A phenylalanine sits on a surface helix of bacterial archease, its aromatic ring surrounded by a mix of charged, polar and greasy side chains. That helix and the strands beside it are the target site for a 69-residue minibinder.

The target sequence: MYIAQVVVRYRLQIQAIKVSLPIVRQIDHTGDIGLVVTAHTLQQLFEHAARAMFEVIGELGNVQTQQRVELSVEADDLESLFVRWLSELNFRHITDELMFCQFHILSIADGQLHAEIQGEPIDANRHTIYTEVKAITYHHLRVEKVSEGWQAQFIFDM

The starting binder: MRKRRKELRKLIFRLFWTKYQEAQERSHKYYQRNRNGGDDGDDDFYDALSRNRFRDYFLFMLRFLRRIL

Here is the predicted structure of the unmutated complex.
């Protein structure tokens, strides 16, 4: 237990000294999970955040690209656009019973986002699902330009 | 018939999900207007604004709809 907690905390501590794209898992008494994601472009930031969310949900290595889903979201500001992006993916995961493994932003500008995601119907025999995300929250939400590109900090309600 | 009921349940779920999302966005915009810079905003204040009755109702409906889907 103690060694496992130290390893998880080390992976969660990345804001000051991080390199690219660690998945950050914050463990606390409420069970919420927080992530920090970085990327060189805004497009990549949204793609990496989606992948990170689904890596919290389950294992992606056994998910095949049987289906392509095109979707669009829009919002008045970048942080709302980010939340709507992840929330739409989570909604489709839940209601269409799909697991996704590929996330491609086709365009993202002026509060509008178009994307293609790929995956397949959930198969209990091949897929491992650890948990479900109830909501993506605005608590401590930041999506901002940084010196090496873009950074997003966000928390899931579990 | 049964396919139509499943599509109606998804539509109802989408409507509640949308209302929850809009409420969260309104709370976030209010928080941004009252922020004095940096990350030392009041976490209890933000949580109180975002944890309104719509959130509790929405989460209850999510669990209910999953049970019947």
């Amino acid at each position: 237990m103690y060694i496992a907690q130290v390893v998880v905390r080390y992976r969660l501590q990345i804001q000051a000294i991080k390199v690219s794209l660690p998945i950050v898992r914050q463990i606390d008494h409420t069970g919420d999970i927080g992530l920090v994601v970085t990327a060189h472009t805004l497009q990549q930031l949204f793609e990496h955040a989606a992948r990170a969310m689904f890596e919290v949900i389950g294992e992606l290595g056994n998910v095949q690209t049987q289906q392509r889903v095109e979707l669009s979201v829009e919002a008045d500001d970048l942080e709302s656009l980010f939340v709507r992006w992840l929330s739409e993916l989570n909604f489709r995961h839940i209601t269409d019973e799909l697991m996704f493994c590929q996330f491609h932003i086709l365009s993202i500008a002026d509060g509008q986002l178009h994307a293609e995601i790929q995956g397949e119907p959930i198969d209990a025999n091949r897929h491992t699902i650890y948990t479900e995300v109830k909501a993506i929250t605005y608590h401590h939400l930041r999506v901002e330009k940084v010196s090496e590109g873009w950074q997003a900090q966000f928390i899931f309600d579990m | 018939m049964r396919k139509r009921r499943k599509e109606l349940r998804k539509l109802i779920f989408r409507l509640f999900w949308t209302k929850y999302q809009e409420a969260q966005e309104r709370s976030h915009k209010y928080y941004q207007r009252n922020r004095n810079g940096g990350d030392d905003g009041d976490d209890d204040f933000y949580d109180a604004l975002s944890r309104n009755r719509f959130r509790d109702y929405f989460l209850f409906m999510l669990r209910f709809l999953r049970r019947i889907l």

All the complexes described here are computer models, and the binding outcomes are predictions drawn from them, not measurements.

The phenylalanine is the target's Phe91. At the start, Phe13, Arg14 and Trp17 on the binder's first helix lie against it, while the binder's second helix reaches target residues including Lys134 and Tyr138. Each design adds mutations to the parent, meaning the best binder so far.

Glu25→Arg + Tyr46→Ala underperforms the starting binder in silico. On the first helix, Glu25 forms a salt bridge with target Arg84. Arginine pairs with target Asp76 instead, but brings a positive charge close to Arg84. On the second helix, alanine gives up the tyrosine's packing against target Tyr138 and His139. Repulsion, lost packing or both could be responsible.

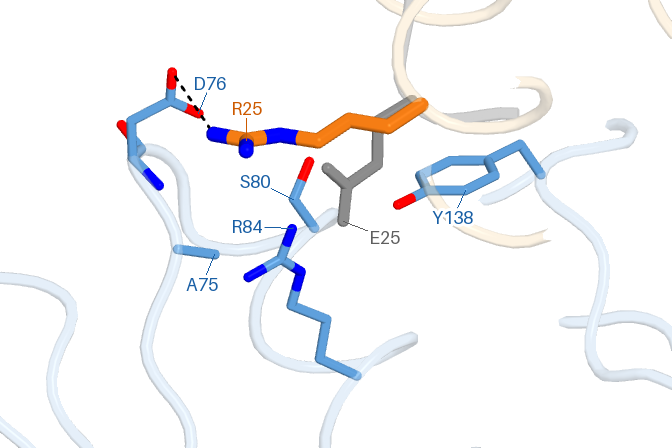
Glu25→Arg near target Asp76, Ser80, Arg84 and Tyr138, with the old side chain in gray, the new one in orange and target residues in blue. Dashes in these pictures mark polar contacts in a single prediction; only those that persist from model to model count as bonds in the text.

Lys10→Met + Asp39→Asn + Arg63→Ala also underperforms in silico. Methionine rests against target Thr95 but, being uncharged, cannot keep the lysine's salt bridge to target Asp96. Loop position 39 and second-helix position 63 have little or no target contact before or after, so the missing charge pair is the likeliest cause.

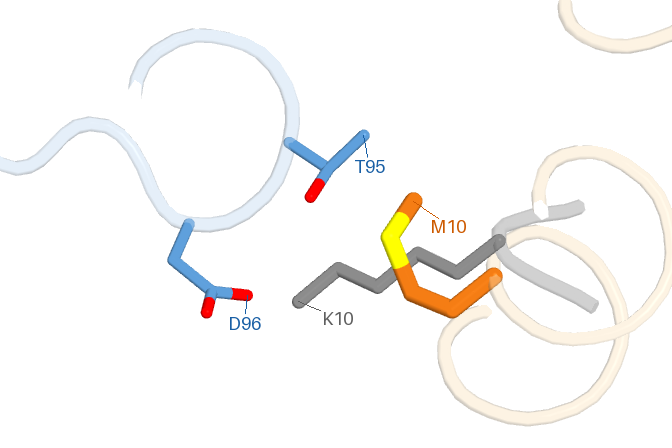
Lys10→Met beside target Thr95 and Asp96.

With Trp17→Lys + Glu22→Asp, the design underperforms the parent in silico. Lys17 still touches target Ser87 and Phe91 and forms a salt bridge with Glu88. Asp22 pairs with target Arg84, which the glutamate only grazes. These attractive contacts do not explain the result, though a charged lysine may be costly to tuck beside Phe91.

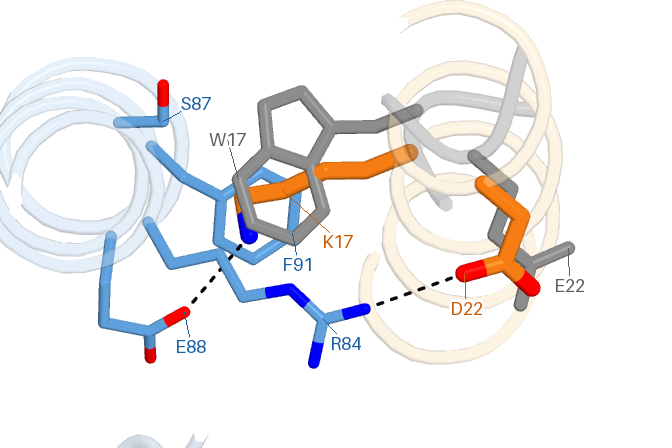
Trp17→Lys + Glu22→Asp with target Arg84, Ser87, Glu88 and Phe91.

Arg14→Lys + Gln24→Leu + Asp43→Ser underperforms by a wide margin in silico. In the parent, Arg14 pairs with target Glu88 and lies against Phe91, Gln24 meets target Tyr138, and Asp43 hydrogen-bonds to target His140. The mutant cannot be placed reliably on archease, so its contacts are unknown. Lysine keeps the charge but lacks arginine's flat guanidinium group, which may matter beside an aromatic ring.

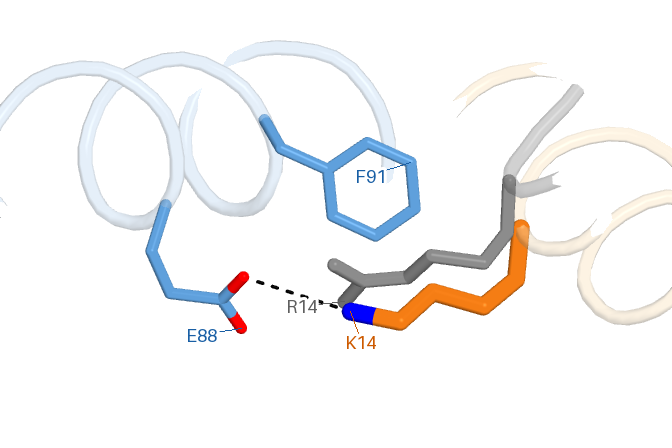
Arg14→Lys next to target Glu88 and Phe91.

The pair Lys10→Leu + Tyr46→Trp underperforms in silico. Like methionine, leucine trades the salt bridge with target Asp96 for contact with Thr95. Trp46, despite its size, finds no lasting hold where tyrosine meets target Tyr138 and His139, and binder Glu25 also slips off Tyr138. Either mutation could account for the decline.

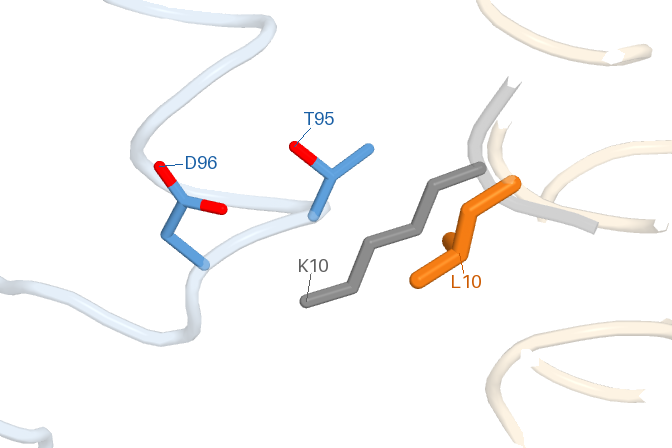
Lys10→Leu alongside target Thr95 and Asp96.

Arg14→Tyr + Asp39→Trp + Tyr46→Phe heavily underperforms the parent in silico, and the model gives no trustworthy arrangement of the complex. Tyrosine cannot supply Arg14's charge to target Glu88. The other mutations put a bulky ring in a loop that only skims target Arg142 and remove the hydroxyl at position 46. Suspicion falls on losing Arg14 again, although its effect is not isolated.

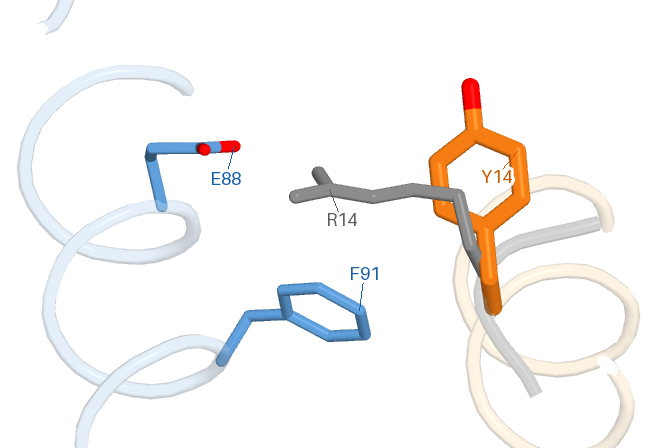
Arg14→Tyr with target Glu88 and Phe91.

For Gln21→Met + Glu25→Ile + Leu59→Lys, the result is severe underperformance in silico. The parent's Gln21 and Glu25 both engage target Arg84, and its Leu59 leans on target Lys134. With no dependable model of the new contacts, chemistry offers only guesses: isoleucine cannot form Glu25's salt bridge, and Lys59 might repel Lys134.

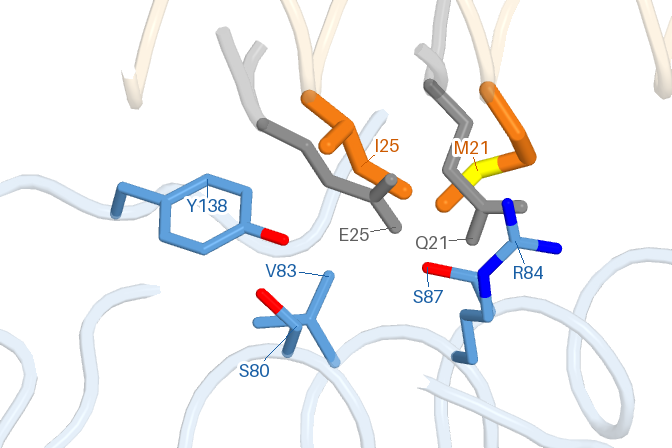
Gln21→Met + Glu25→Ile among target Ser80, Val83, Arg84, Ser87 and Tyr138.

Glu25→Gln + Tyr46→Phe + Arg66→Ala underperforms in silico. Glutamine hydrogen-bonds to target Ser80 and Arg84, but a neutral amide may be a poor substitute for a carboxylate facing arginine. Phe46 also loses the tyrosine's packing on target Tyr138 and His139. Position 66 makes no consistent contact in either form.

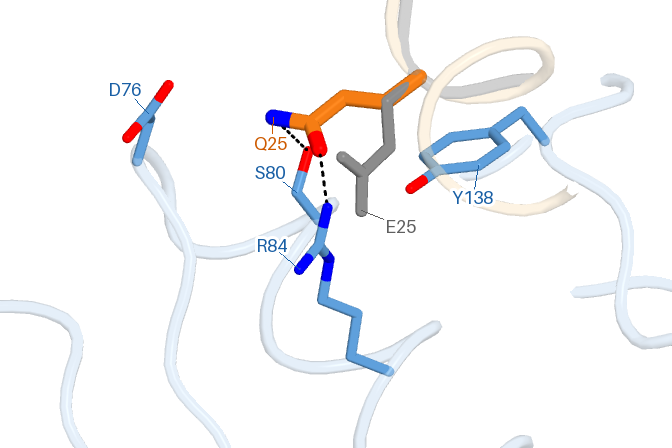
Glu25→Gln near target Asp76, Ser80, Arg84 and Tyr138.

Combining Tyr20→Trp + Gln21→Arg gives a design that underperforms in silico. The larger ring at position 20 settles against target Ala135, which tyrosine hardly reaches. Arg21 keeps the contact with target Arg84 but sets two positive charges side by side, plausibly outweighing the added packing. The starting binder remains the parent.

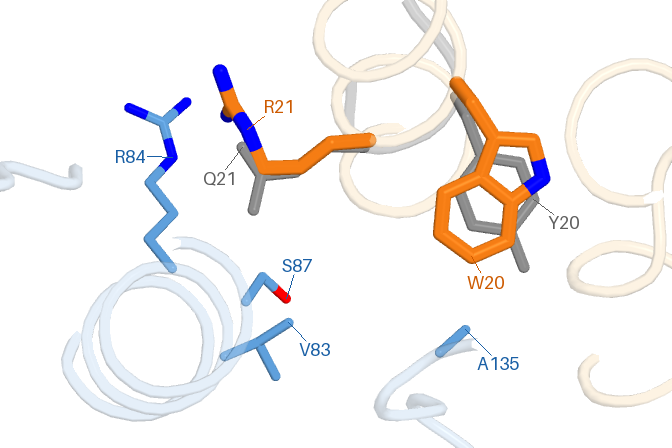
Tyr20→Trp + Gln21→Arg with target Val83, Arg84, Ser87 and Ala135.

Phe13→Leu + Trp17→His outperforms the parent in silico. Both smaller side chains stay on target Phe91, while position 13 lets go of target Thr95 and position 17 of Glu88. The gains appear on the binder's second helix, where Arg55 meets target Lys134, Phe58 reaches Phe91, and Arg66 pairs with target Glu97. Trimming the first helix may let the second settle closer, though neither mutation can be credited alone. Both carry forward into the new parent.

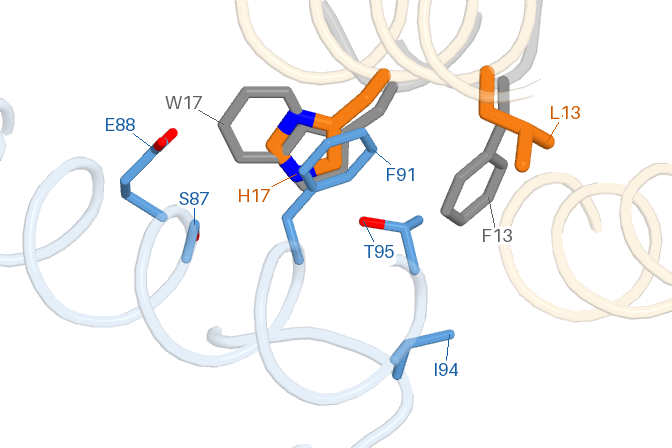
Phe13→Leu + Trp17→His beside target Ser87, Glu88, Phe91, Ile94 and Thr95.

Gln21→Ile + Leu62→Phe + Arg63→Trp outperforms that parent by a large margin in silico. Ile21 packs against target Arg84 as glutamine does. Where Leu62 merely brushes target Ile94, phenylalanine covers Phe91, Ile94 and Thr95. Position 63, previously disengaged, now lies against target Ile94, Glu132 and Lys134 and hydrogen-bonds to the Lys134 backbone. Tryptophan suits such a spot because it combines a broad ring with a hydrogen-bond donor.

Elsewhere, binder Gln24 gains a hydrogen bond to the backbone of target Ile136, and binder Leu59 and Arg66 reach Ala135 and Ile94, respectively. Some packing is lost, including binder Leu13 on Phe91 and binder Tyr46 on Tyr138. The new aromatic contacts probably drive the gain, but the three mutations are tested only together, and all pass into the new parent.

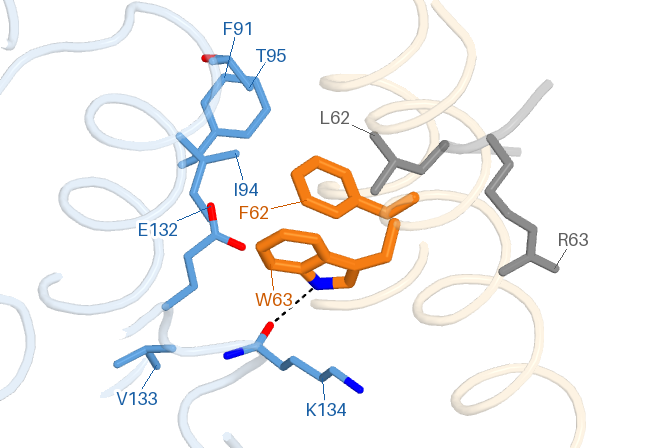
Leu62→Phe + Arg63→Trp near target Phe91, Ile94, Thr95, Glu132 and Lys134, with the old binder laid onto the new pose.

Gln24→Ala + Gln32→Lys + Asp44→Leu roughly matches the parent in silico. Alanine keeps contact with target Tyr138 but loses the hydrogen bond to the Ile136 backbone. Lys32 turns a glancing contact with target Glu79 into a salt bridge, and position 44 stays out of the interface. The loss and gain may cancel, or both may be minor. The parent is kept.

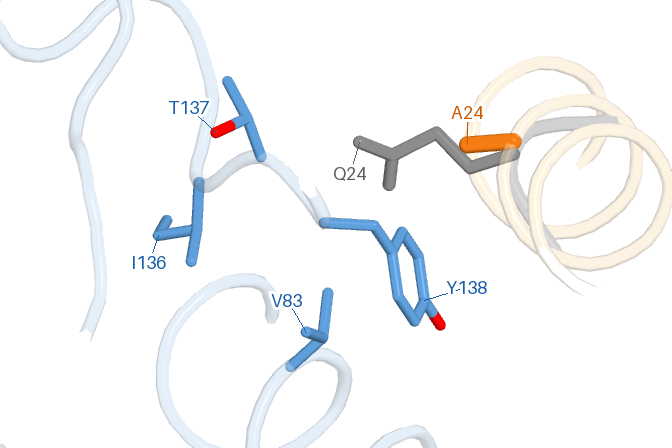
Gln24→Ala with target Val83, Ile136, Thr137 and Tyr138.

In silico, Gln24→Ala + Glu25→Asp + Gly37→Tyr comes out about level with the parent. The bond to target Ile136 disappears again, while Asp25 preserves the salt bridge to target Arg84 and hydrogen-bonds to Ser80 and Tyr138. It also sits near target Asp76, a like charge that may offset those bonds. Loop position 37 has no stable contact either way, and none of these mutations is retained.

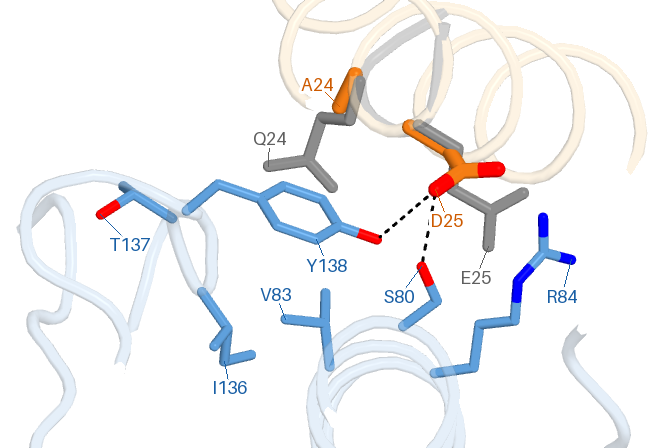
Gln24→Ala + Glu25→Asp near target Ser80, Arg84, Ile136 and Tyr138.

Leu13→Glu + Phe62→Tyr + Arg66→Phe sharply underperforms in silico, and the binder shifts on the target. Glu13 places a charge against target Phe91 and Thr95, where leucine touches Thr95. Tyr62 and Phe66 lose their predecessors' hold around target Ile94, binder Trp63 comes off Ile94 and Glu132, and binder Leu59 leaves Ala135. A carboxylate and a hydroxyl may both be hard to bury in this largely nonpolar patch, but the blame cannot be divided among the three mutations.

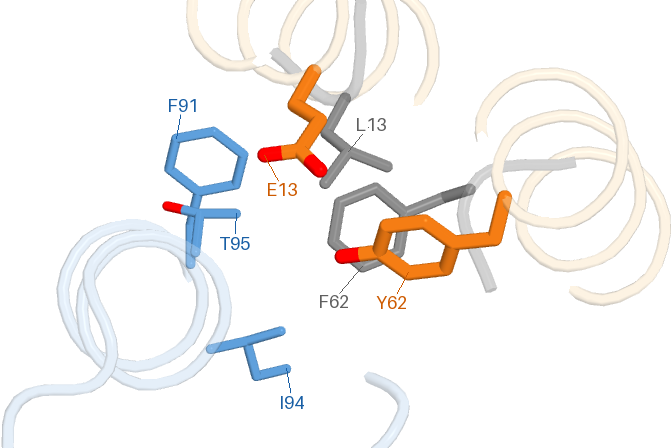
Leu13→Glu + Phe62→Tyr beside target Phe91, Ile94 and Thr95.

Arg9→Lys + Arg66→His makes little difference in silico. Position 9 gives up only a faint touch on target Thr95. Histidine keeps the packing against target Ile94 while dropping the arginine's salt bridge to Glu132, which suggests that this charge pair is dispensable. The parent stays.

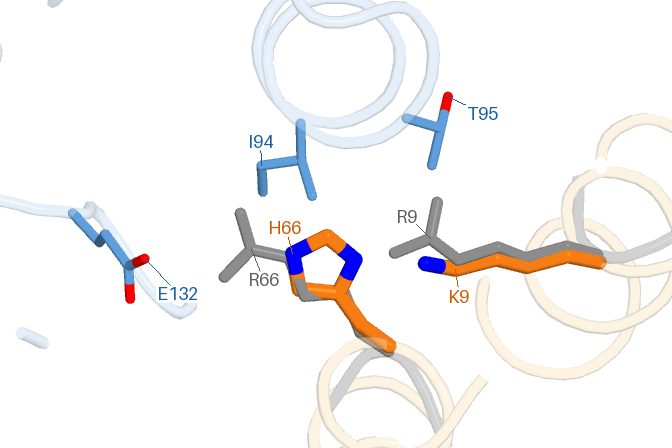
Arg9→Lys + Arg66→His with target Ile94, Thr95 and Glu132.

Glu22→Asp + Lys29→Leu performs on a par with the parent in silico. Asp22 again forms a salt bridge with target Arg84, while Leu29 forfeits the lysine's bridge to target Asp76 and scarcely reaches Asp77. Binder Ile21 and Glu25 pick up contacts with Ser87 and Ser80, respectively, but binder His28 loses its hydrogen bond to target Glu79. The exchanges appear to balance, and neither mutation is adopted.

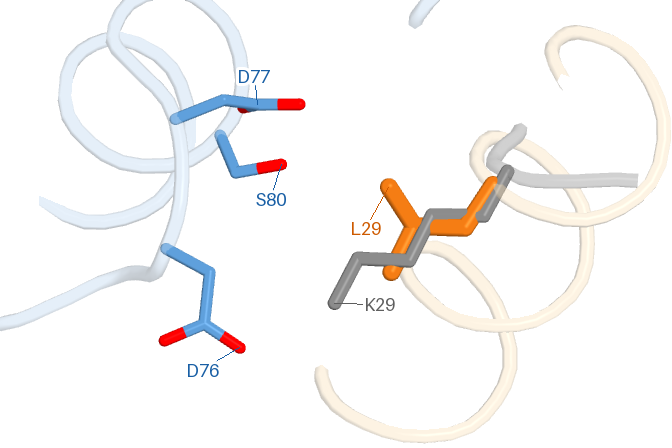
Lys29→Leu near target Asp76, Asp77 and Ser80.

The best design overall carries Phe13→Leu + Trp17→His + Gln21→Ile + Leu62→Phe + Arg63→Trp. It far outperforms the starting binder in silico, and its interface is modeled with confidence.

Its sequence: MRKRRKELRKLILRLFHTKYIEAQERSHKYYQRNRNGGDDGDDDFYDALSRNRFRDYFLFMFWFLRRIL

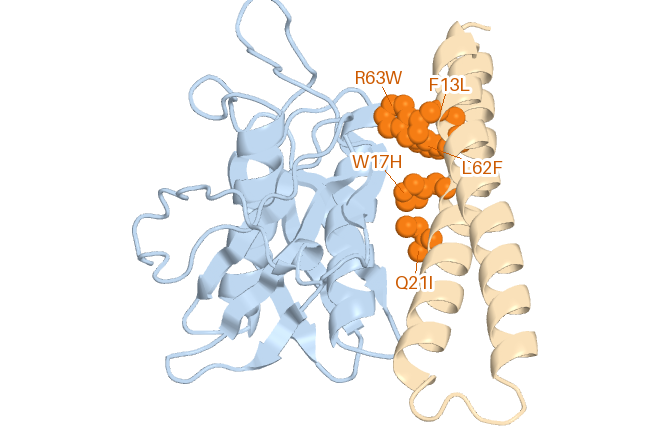
The whole final complex, with the target in pale blue, the binder in pale orange and side chains that differ from the start as orange spheres.

The predictions favor a binder that covers the target's Phe91, Ile94 and Thr95 from both helices. That means moderately sized side chains at binder positions 13 and 17, here leucine and histidine, together with phenylalanine at 62 and a tryptophan at 63 that also reaches the backbone of target Lys134. Position 66 can meet Ile94 with either arginine or histidine. Because the mutations come in groups, these preferences are inferences.

Around that core, the models favor complementary charges: lysine at binder position 10 for target Asp96, arginine at 14 for target Glu88 and Phe91, and either acidic residue at 25 for target Arg84, with an uncharged side chain such as isoleucine at 21. Binder positions 29 and 32 look more forgiving, and 24 accepts alanine. The changes to avoid, on these predictions, are positive charges facing target Arg84, replacements for binder Lys10 or Arg14, and added charge or polarity at positions 13 and 62, where the binder closes over the patch around Phe91.